Client: How does a nanobody cover a site where greasy, aromatic side chains sit among acids and arginines? My target is a thiamine pyrophosphate enzyme N-terminal TPP-binding domain-containing protein from Burkholderiales.

Target: MPASVPASAIVERLDAGGFHKIVTVPDFVQLSVHELLDRTPRFQVIRCSDENQAIHVAGGLHIGGHKVAVLIQNQGLLNCLNSLRAIGLDAGLPMLLMIGQFGREFANVGQDPSQSRRRVVNLVEPVLDVMGIGHWRLDTPQELPNIDLAIESCAARSGPAAVLIGHYTAWN

Starting nanobody: EVQLVESGGGLVQTGDSLRLSCAASGSISSNYEMAWFRQAPGKQRELVARVFGDDFAEYADFAKVRFTISRDTAKQTVYLQMSSLRPEDTAVYYCAVNKRGGIYWGQGTQVTVSS

This is the structural model for those sequences.
Amino acid sequence: MPASVPASAIVERLDAGGFHKIVTVPDFVQLSVHELLDRTPRFQVIRCSDENQAIHVAGGLHIGGHKVAVLIQNQGLLNCLNSLRAIGLDAGLPMLLMIGQFGREFANVGQDPSQSRRRVVNLVEPVLDVMGIGHWRLDTPQELPNIDLAIESCAARSGPAAVLIGHYTAWN
Amino acid sequence: EVQLVESGGGLVQTGDSLRLSCAASGSISSNYEMAWFRQAPGKQRELVARVFGDDFAEYADFAKVRFTISRDTAKQTVYLQMSSLRPEDTAVYYCAVNKRGGIYWGQGTQVTVSS
């Protein structure tokens, strides 16, 4: 199984990109990221009870002039597809989606997620493809630059882009 | 609200076994994950094992051979059977539950393995 991506490396890239507004329905895969964000005063973390609410709050933050990251799980993505279509795609509002691949079996980590035995995992990339949302895997520390590519996509396309967190982030 | 209570930790000798328990109180939906994490002194917290609602269990590499996770769905309790314990297994062991709308942690239970 590949080495876990350090939470500090993710937070450093969010910070450098100016993503200081974080909207979340807490993600078990990104637990260490949540804890680090909560201890870092530059970040404002807004917790929502539902991912549809999170997408709408993120849209409002962008209209208010902020760069926004949305931290949710794969099942939360599936829950908010219509909001993501309306706010991210139709309204053309950039937002960086940091989506944890919750439920992914360890044998699949580092492999094609479409081959996962878990539907909540294997549906994510096809659904994003059908919606026309650019997405990048983050399974290993070597893939950390994919966060920068997703950020560039948000700006260039004026819409959402997704980073798929492949397994539990490390606590460093 | 969900509360998690870990138990079963303690001081043991190398080669001993321990069974950790994590009981959830309150209402949990049928689609949830329960997991054990550990944090050794001076080290970072790490996943030990997890189990999903369909009883599919997975383990970190260091735990695959010596540890077994199981659960009693009716009691909303997850267990970690640890065997052939070593000094490097010394850590605080945390239970966590992820259900839709929330992540819940226990307070942790100390496991100390003397040489």

Consultant: It has to bury the rings without stranding charges. Every binding effect here is a prediction, drawn from structures that are themselves computed. Numbering is sequential along each chain, and residues are the binder's unless marked as the target's.

Client: Start with R100G. In CDR3, R100 forms a salt bridge with target E51.

Consultant: It is predicted to bind worse, so the starting design stays. No reliable pose emerges, but losing the charge pair is a plausible cause.

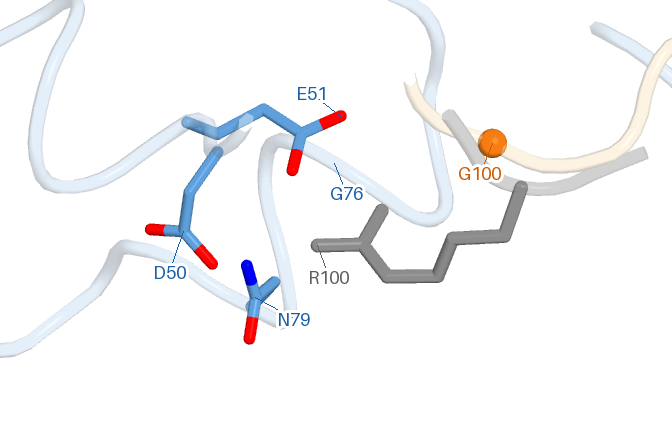
R100G near target D50, E51 and N79, with the old side chain gray, the new one orange and target residues blue. In every panel, a dashed line is a polar contact in that particular model; the discussion ignores those that don't recur across predictions.

Client: What about F56Y+N98L? F56 in CDR2 lies against target E105 and R117, and N98 in CDR3 against target F28.

Consultant: The calculation disfavors the pair. The binder's placement is uncertain, and neither swap can be singled out.

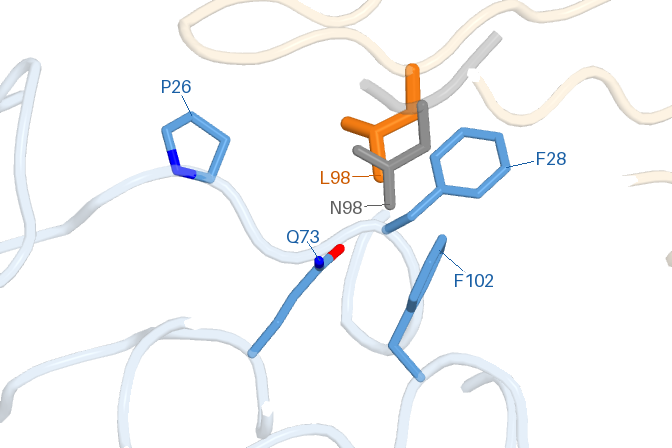
N98L near target P26, F28, Q73 and F102.

Client: And Y59S+N98G? N98 rests on target F28, while Y59 in CDR2 grazes target F106.

Consultant: This is predicted to bind better and becomes the current lead. S59 remains peripheral, G98 only brushes target F28, and R50 leaves target Y168. Glycine may give the target's F28 ring more room, though this step doesn't separate the swaps.

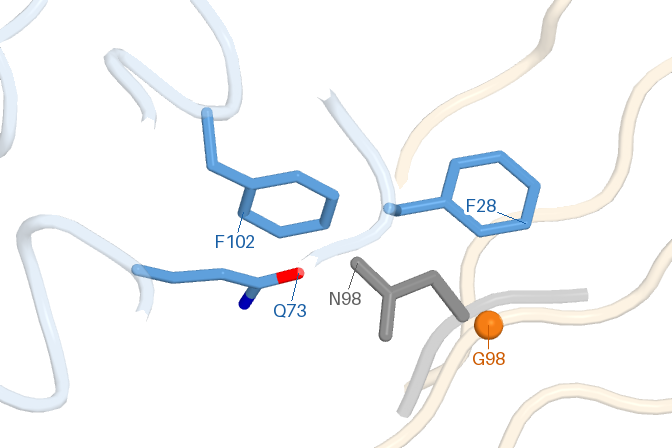
N98G beside target F28, Q73 and F102.

Client: Next is R50L+S59K+R100Y. R50 in CDR2 hydrogen-bonds to the backbone of target R104, S59 skims target F106, and R100 pairs with target D50 and E51.

Consultant: By the model, it is less likely to bind. L50 meets target F106 and Y168, K59 stays marginal, and Y100 hydrogen-bonds to target E51. The salt bridges from R100 are gone, as is one from D54 to target R118, which may outweigh the new packing.

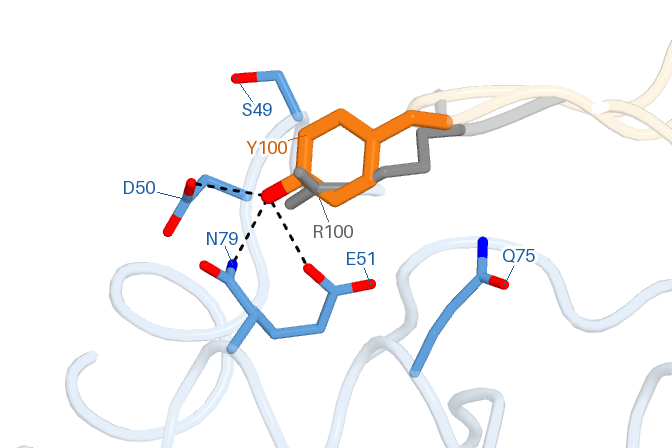
R100Y among target D50, E51, Q75 and N79.

Client: How does R50T+F52L+F56L fare? Besides R50's backbone bond, CDR2 has F52 against target F102, G103 and R118, and F56 against target E105 and R117.

Consultant: Predicted binding is about unchanged, so the current lead stays. T50 contacts target F106 and hydrogen-bonds to target Y168, L52 meets target G103, and L56 meets target R118, which loses its bridge to D54. Gains and losses may cancel.

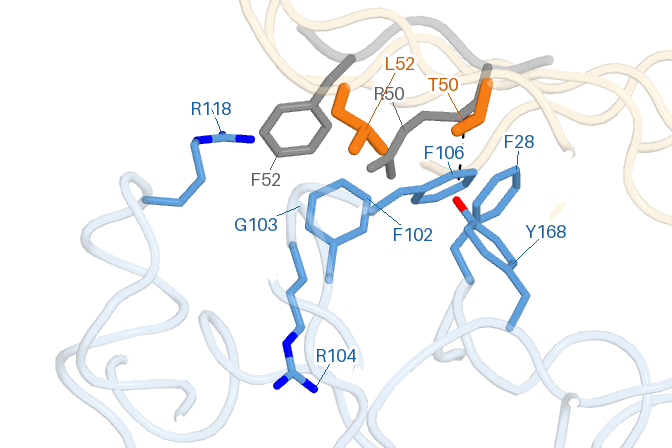
R50T+F52L near target G103, F106, R118 and Y168.

Client: Consider E58D+S59E. E58 in CDR2 touches target E105 and F106, hydrogen-bonding to the latter's backbone. S59 hardly reaches target F106.

Consultant: The calculation favors this, and both swaps carry forward. D58 keeps the bond and packing with target F106, while E59 adds little contact. The shorter acid may hold that bond with less flexibility, but the contacts don't clearly explain the gain, especially as D54 loses its salt bridge.

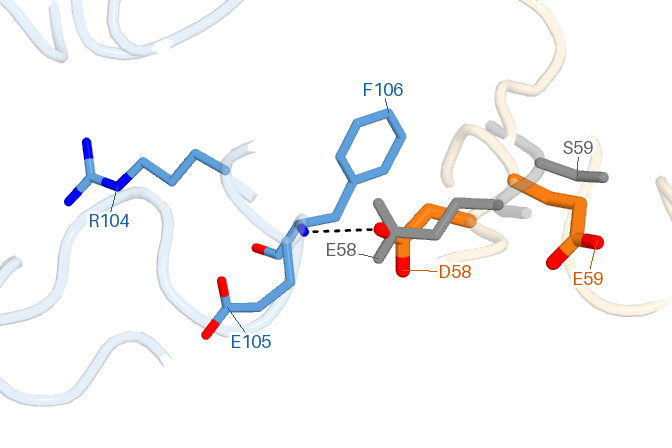
E58D+S59E beside target R104, E105 and F106.

Client: Then D54P+E59Y+G98N? D54 in CDR2 now lacks a consistent partner, E59 grazes target F106, and G98 lightly touches target F28 and F102.

Consultant: That is predicted to bind far worse, with no dependable pose. Renewed crowding at target F28 is possible, but three swaps share the result.

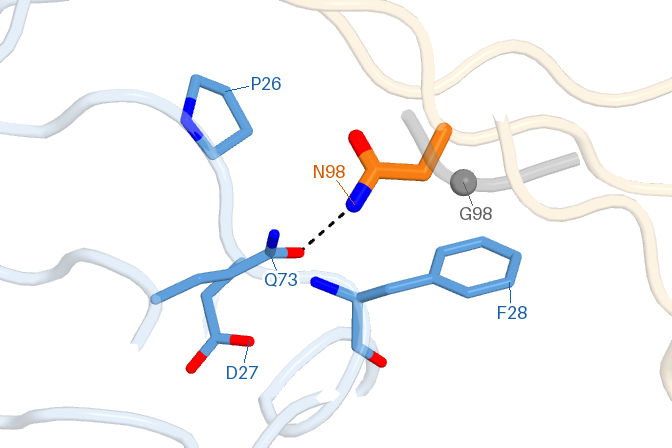
G98N near target P26, D27, F28 and Q73.

Client: What of D58Y+G101S? D58 holds the backbone of target F106, and G101 in CDR3 just reaches target V25.

Consultant: The calculation strongly disfavors it. There is no trustworthy pose to inspect, so loss of the aspartate's hydrogen bond is only a suspicion.

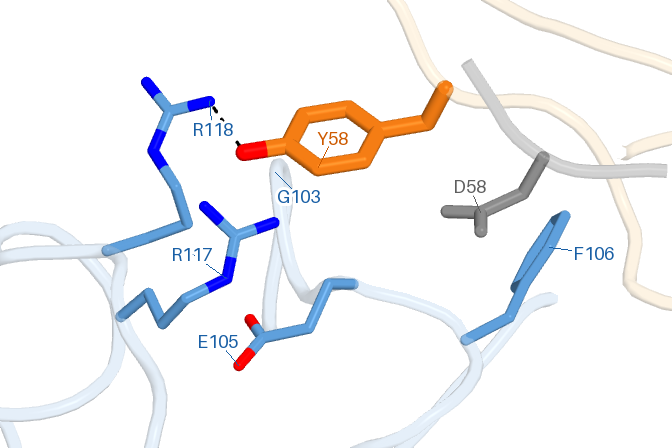
D58Y near target E105, F106, R117 and R118.

Client: And D58L alone, replacing that same partner of target F106?

Consultant: It is predicted to destabilize the complex greatly. L58 finds no lasting contact, F56 loses target R118, and R100 loses target D50. Leucine is branched like aspartate, but its side chain cannot accept a hydrogen bond, suggesting that the bond matters.

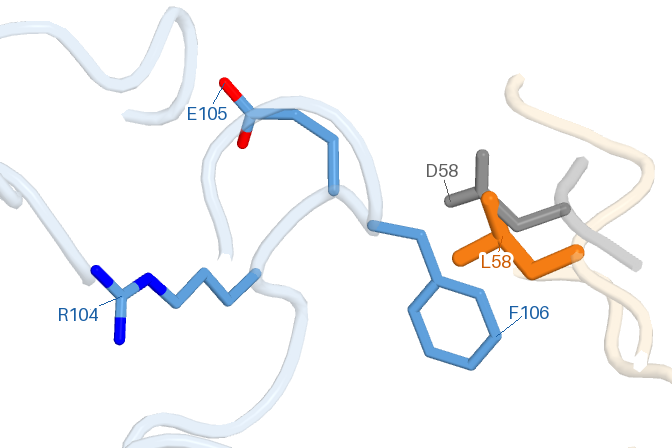
D58L beside target R104, E105 and F106.

Client: How about V97I+G101Y in CDR3? V97 has only glancing contact with target F28, as G101 does with target V25.

Consultant: The model makes this less likely to bind. I97 remains marginal, and Y101 settles against target S49, while R100's bridge to target D50 disappears. The ring may displace the loop, though its effect isn't isolated.

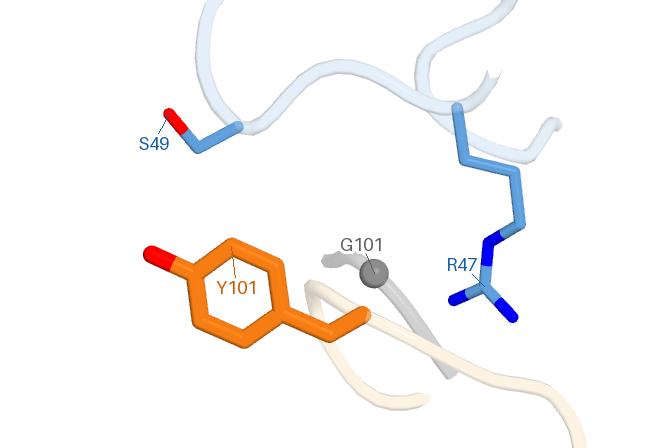
G101Y near target R47 and S49, with the old binder overlaid on the new pose.

Client: G98A adds one methyl group where glycine skims target F28 and F102. What happens?

Consultant: It is predicted to bind much worse. A98 presses on target F28, and R50 and F56 gain contacts, so the contacts alone don't explain it. The loop may need glycine's small size or its unusual backbone freedom.

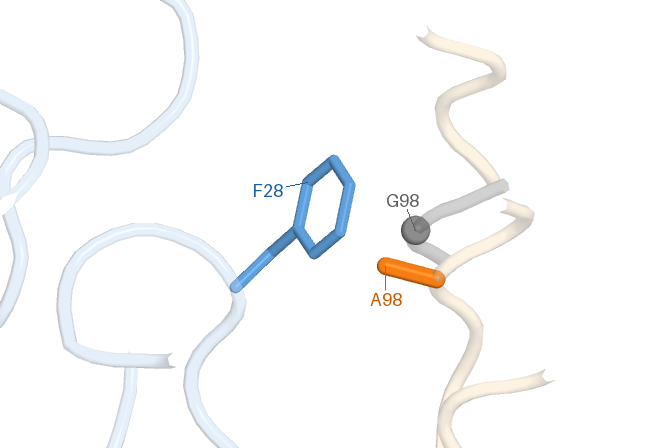
G98A beside target F28.

Client: What about E33D? In CDR1, E33 lies against target F28 and F102 and hydrogen-bonds to target Y168.

Consultant: This swap is disfavored by the calculation. Of those partners, D33 keeps only target F102. The shorter acid probably cannot reach the others, and contacts gained in CDR2 apparently don't compensate.

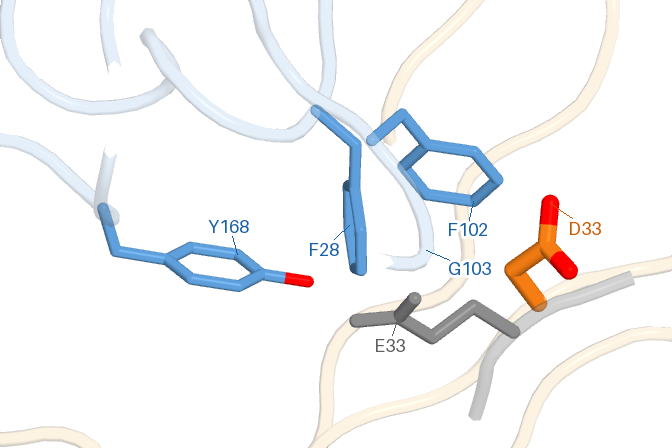
E33D among target F28, F102, G103 and Y168.

Client: And G98V+R100K? G98 brushes target F28 and F102, while R100 bridges target D50 and E51 and hydrogen-bonds to target N79.

Consultant: Together they are predicted to destabilize the complex. V98 contacts target F28 and L31, while I103 loses target F28. K100 bonds to the backbone of target S49 instead of pairing with the acids, so charge alone may not replace arginine. The penalty is smaller than for G98A, which argues against a simple size rule at 98.

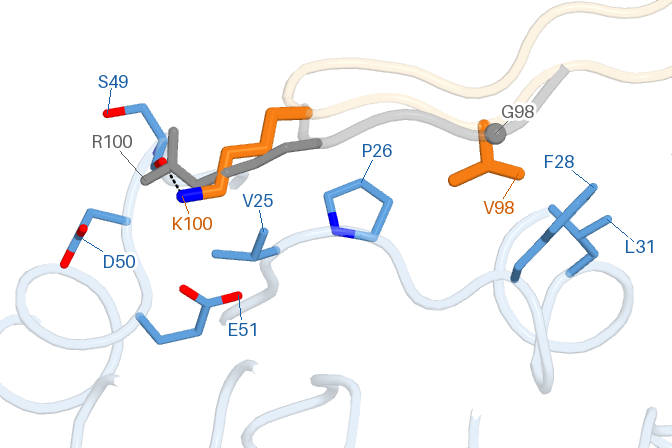
G98V+R100K near target F28, L31, S49, D50 and E51, with the old binder overlaid on the new pose.

Client: What does F52S do? In the current lead, F52 rests against target F102 and R118.

Consultant: It is predicted to bind far better and becomes the current lead. S52 only grazes target R118, D54 regains its salt bridge to that arginine, and R50 loses its bond to target R104. Removing the ring may give the target's arginine a more polar setting. Leucine brought no net gain here earlier, but it is nonpolar and came with other swaps.

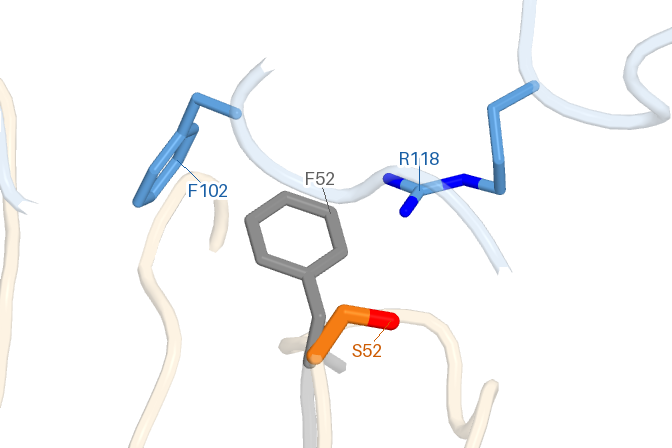
F52S beside target F102 and R118.

Client: And Y32D+D54P+G101A? Y32 in CDR1 skims target F102, D54 pairs with target R118, and G101 grazes target V25.

Consultant: The calculation favors this step, and all three swaps are kept. D32 stays peripheral, P54 has no regular partner, and A101 brushes target V25 and S49. Elsewhere, S52 hydrogen-bonds to target R118, K99's backbone bonds to target Q73, and R100 lies against target Q75. These may repay the lost salt bridge, but no single swap earns the credit.

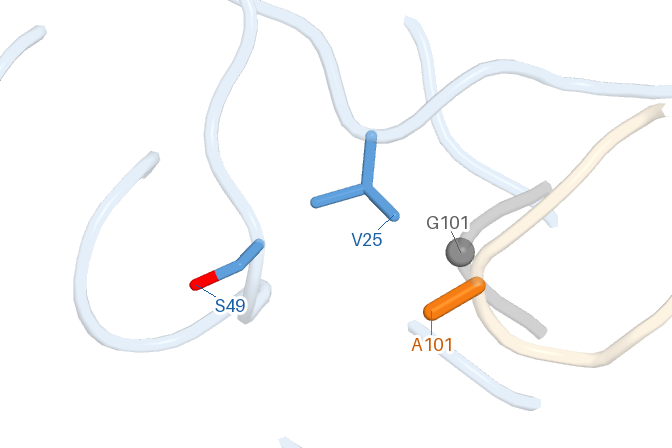
G101A beside target V25 and S49.

Client: Which design comes out best overall?

Consultant: That one, carrying Y32D+F52S+D54P+E58D+Y59E+N98G+G101A. It is predicted to bind far better than the start, with a confidently modeled interface.

Its sequence: EVQLVESGGGLVQTGDSLRLSCAASGSISSNDEMAWFRQAPGKQRELVARVSGPDFADEADFAKVRFTISRDTAKQTVYLQMSSLRPEDTAVYYCAVGKRAGIYWGQGTQVTVSS

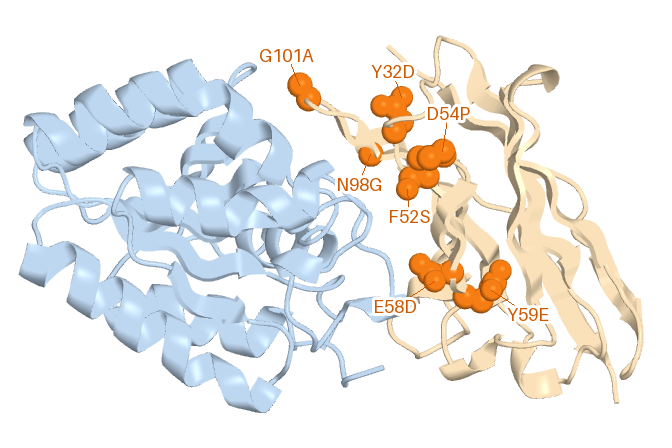
The whole final complex, with the target pale blue, the binder pale orange and side chains that differ from the start as orange spheres.

Client: So what does this target want from a binder?

Consultant: The predictions favor a hydrophobic face, with F37, L47, I103 and W105 covering target F28, L31, F106, Y168 and W171, although no swap tests those binder positions. Around it, they favor precisely placed polar groups: glutamate at 33 to reach target Y168, aspartate at 58 for the backbone of target F106, serine at 52 beside target R118, and arginine at 100 for target E51. Glycine suits position 98, next to target F28.

They argue against a side chain at 98, phenylalanine at 52, a shorter acid at 33, a hydrophobic residue at 58, or replacing R100, even when the swap adds contacts.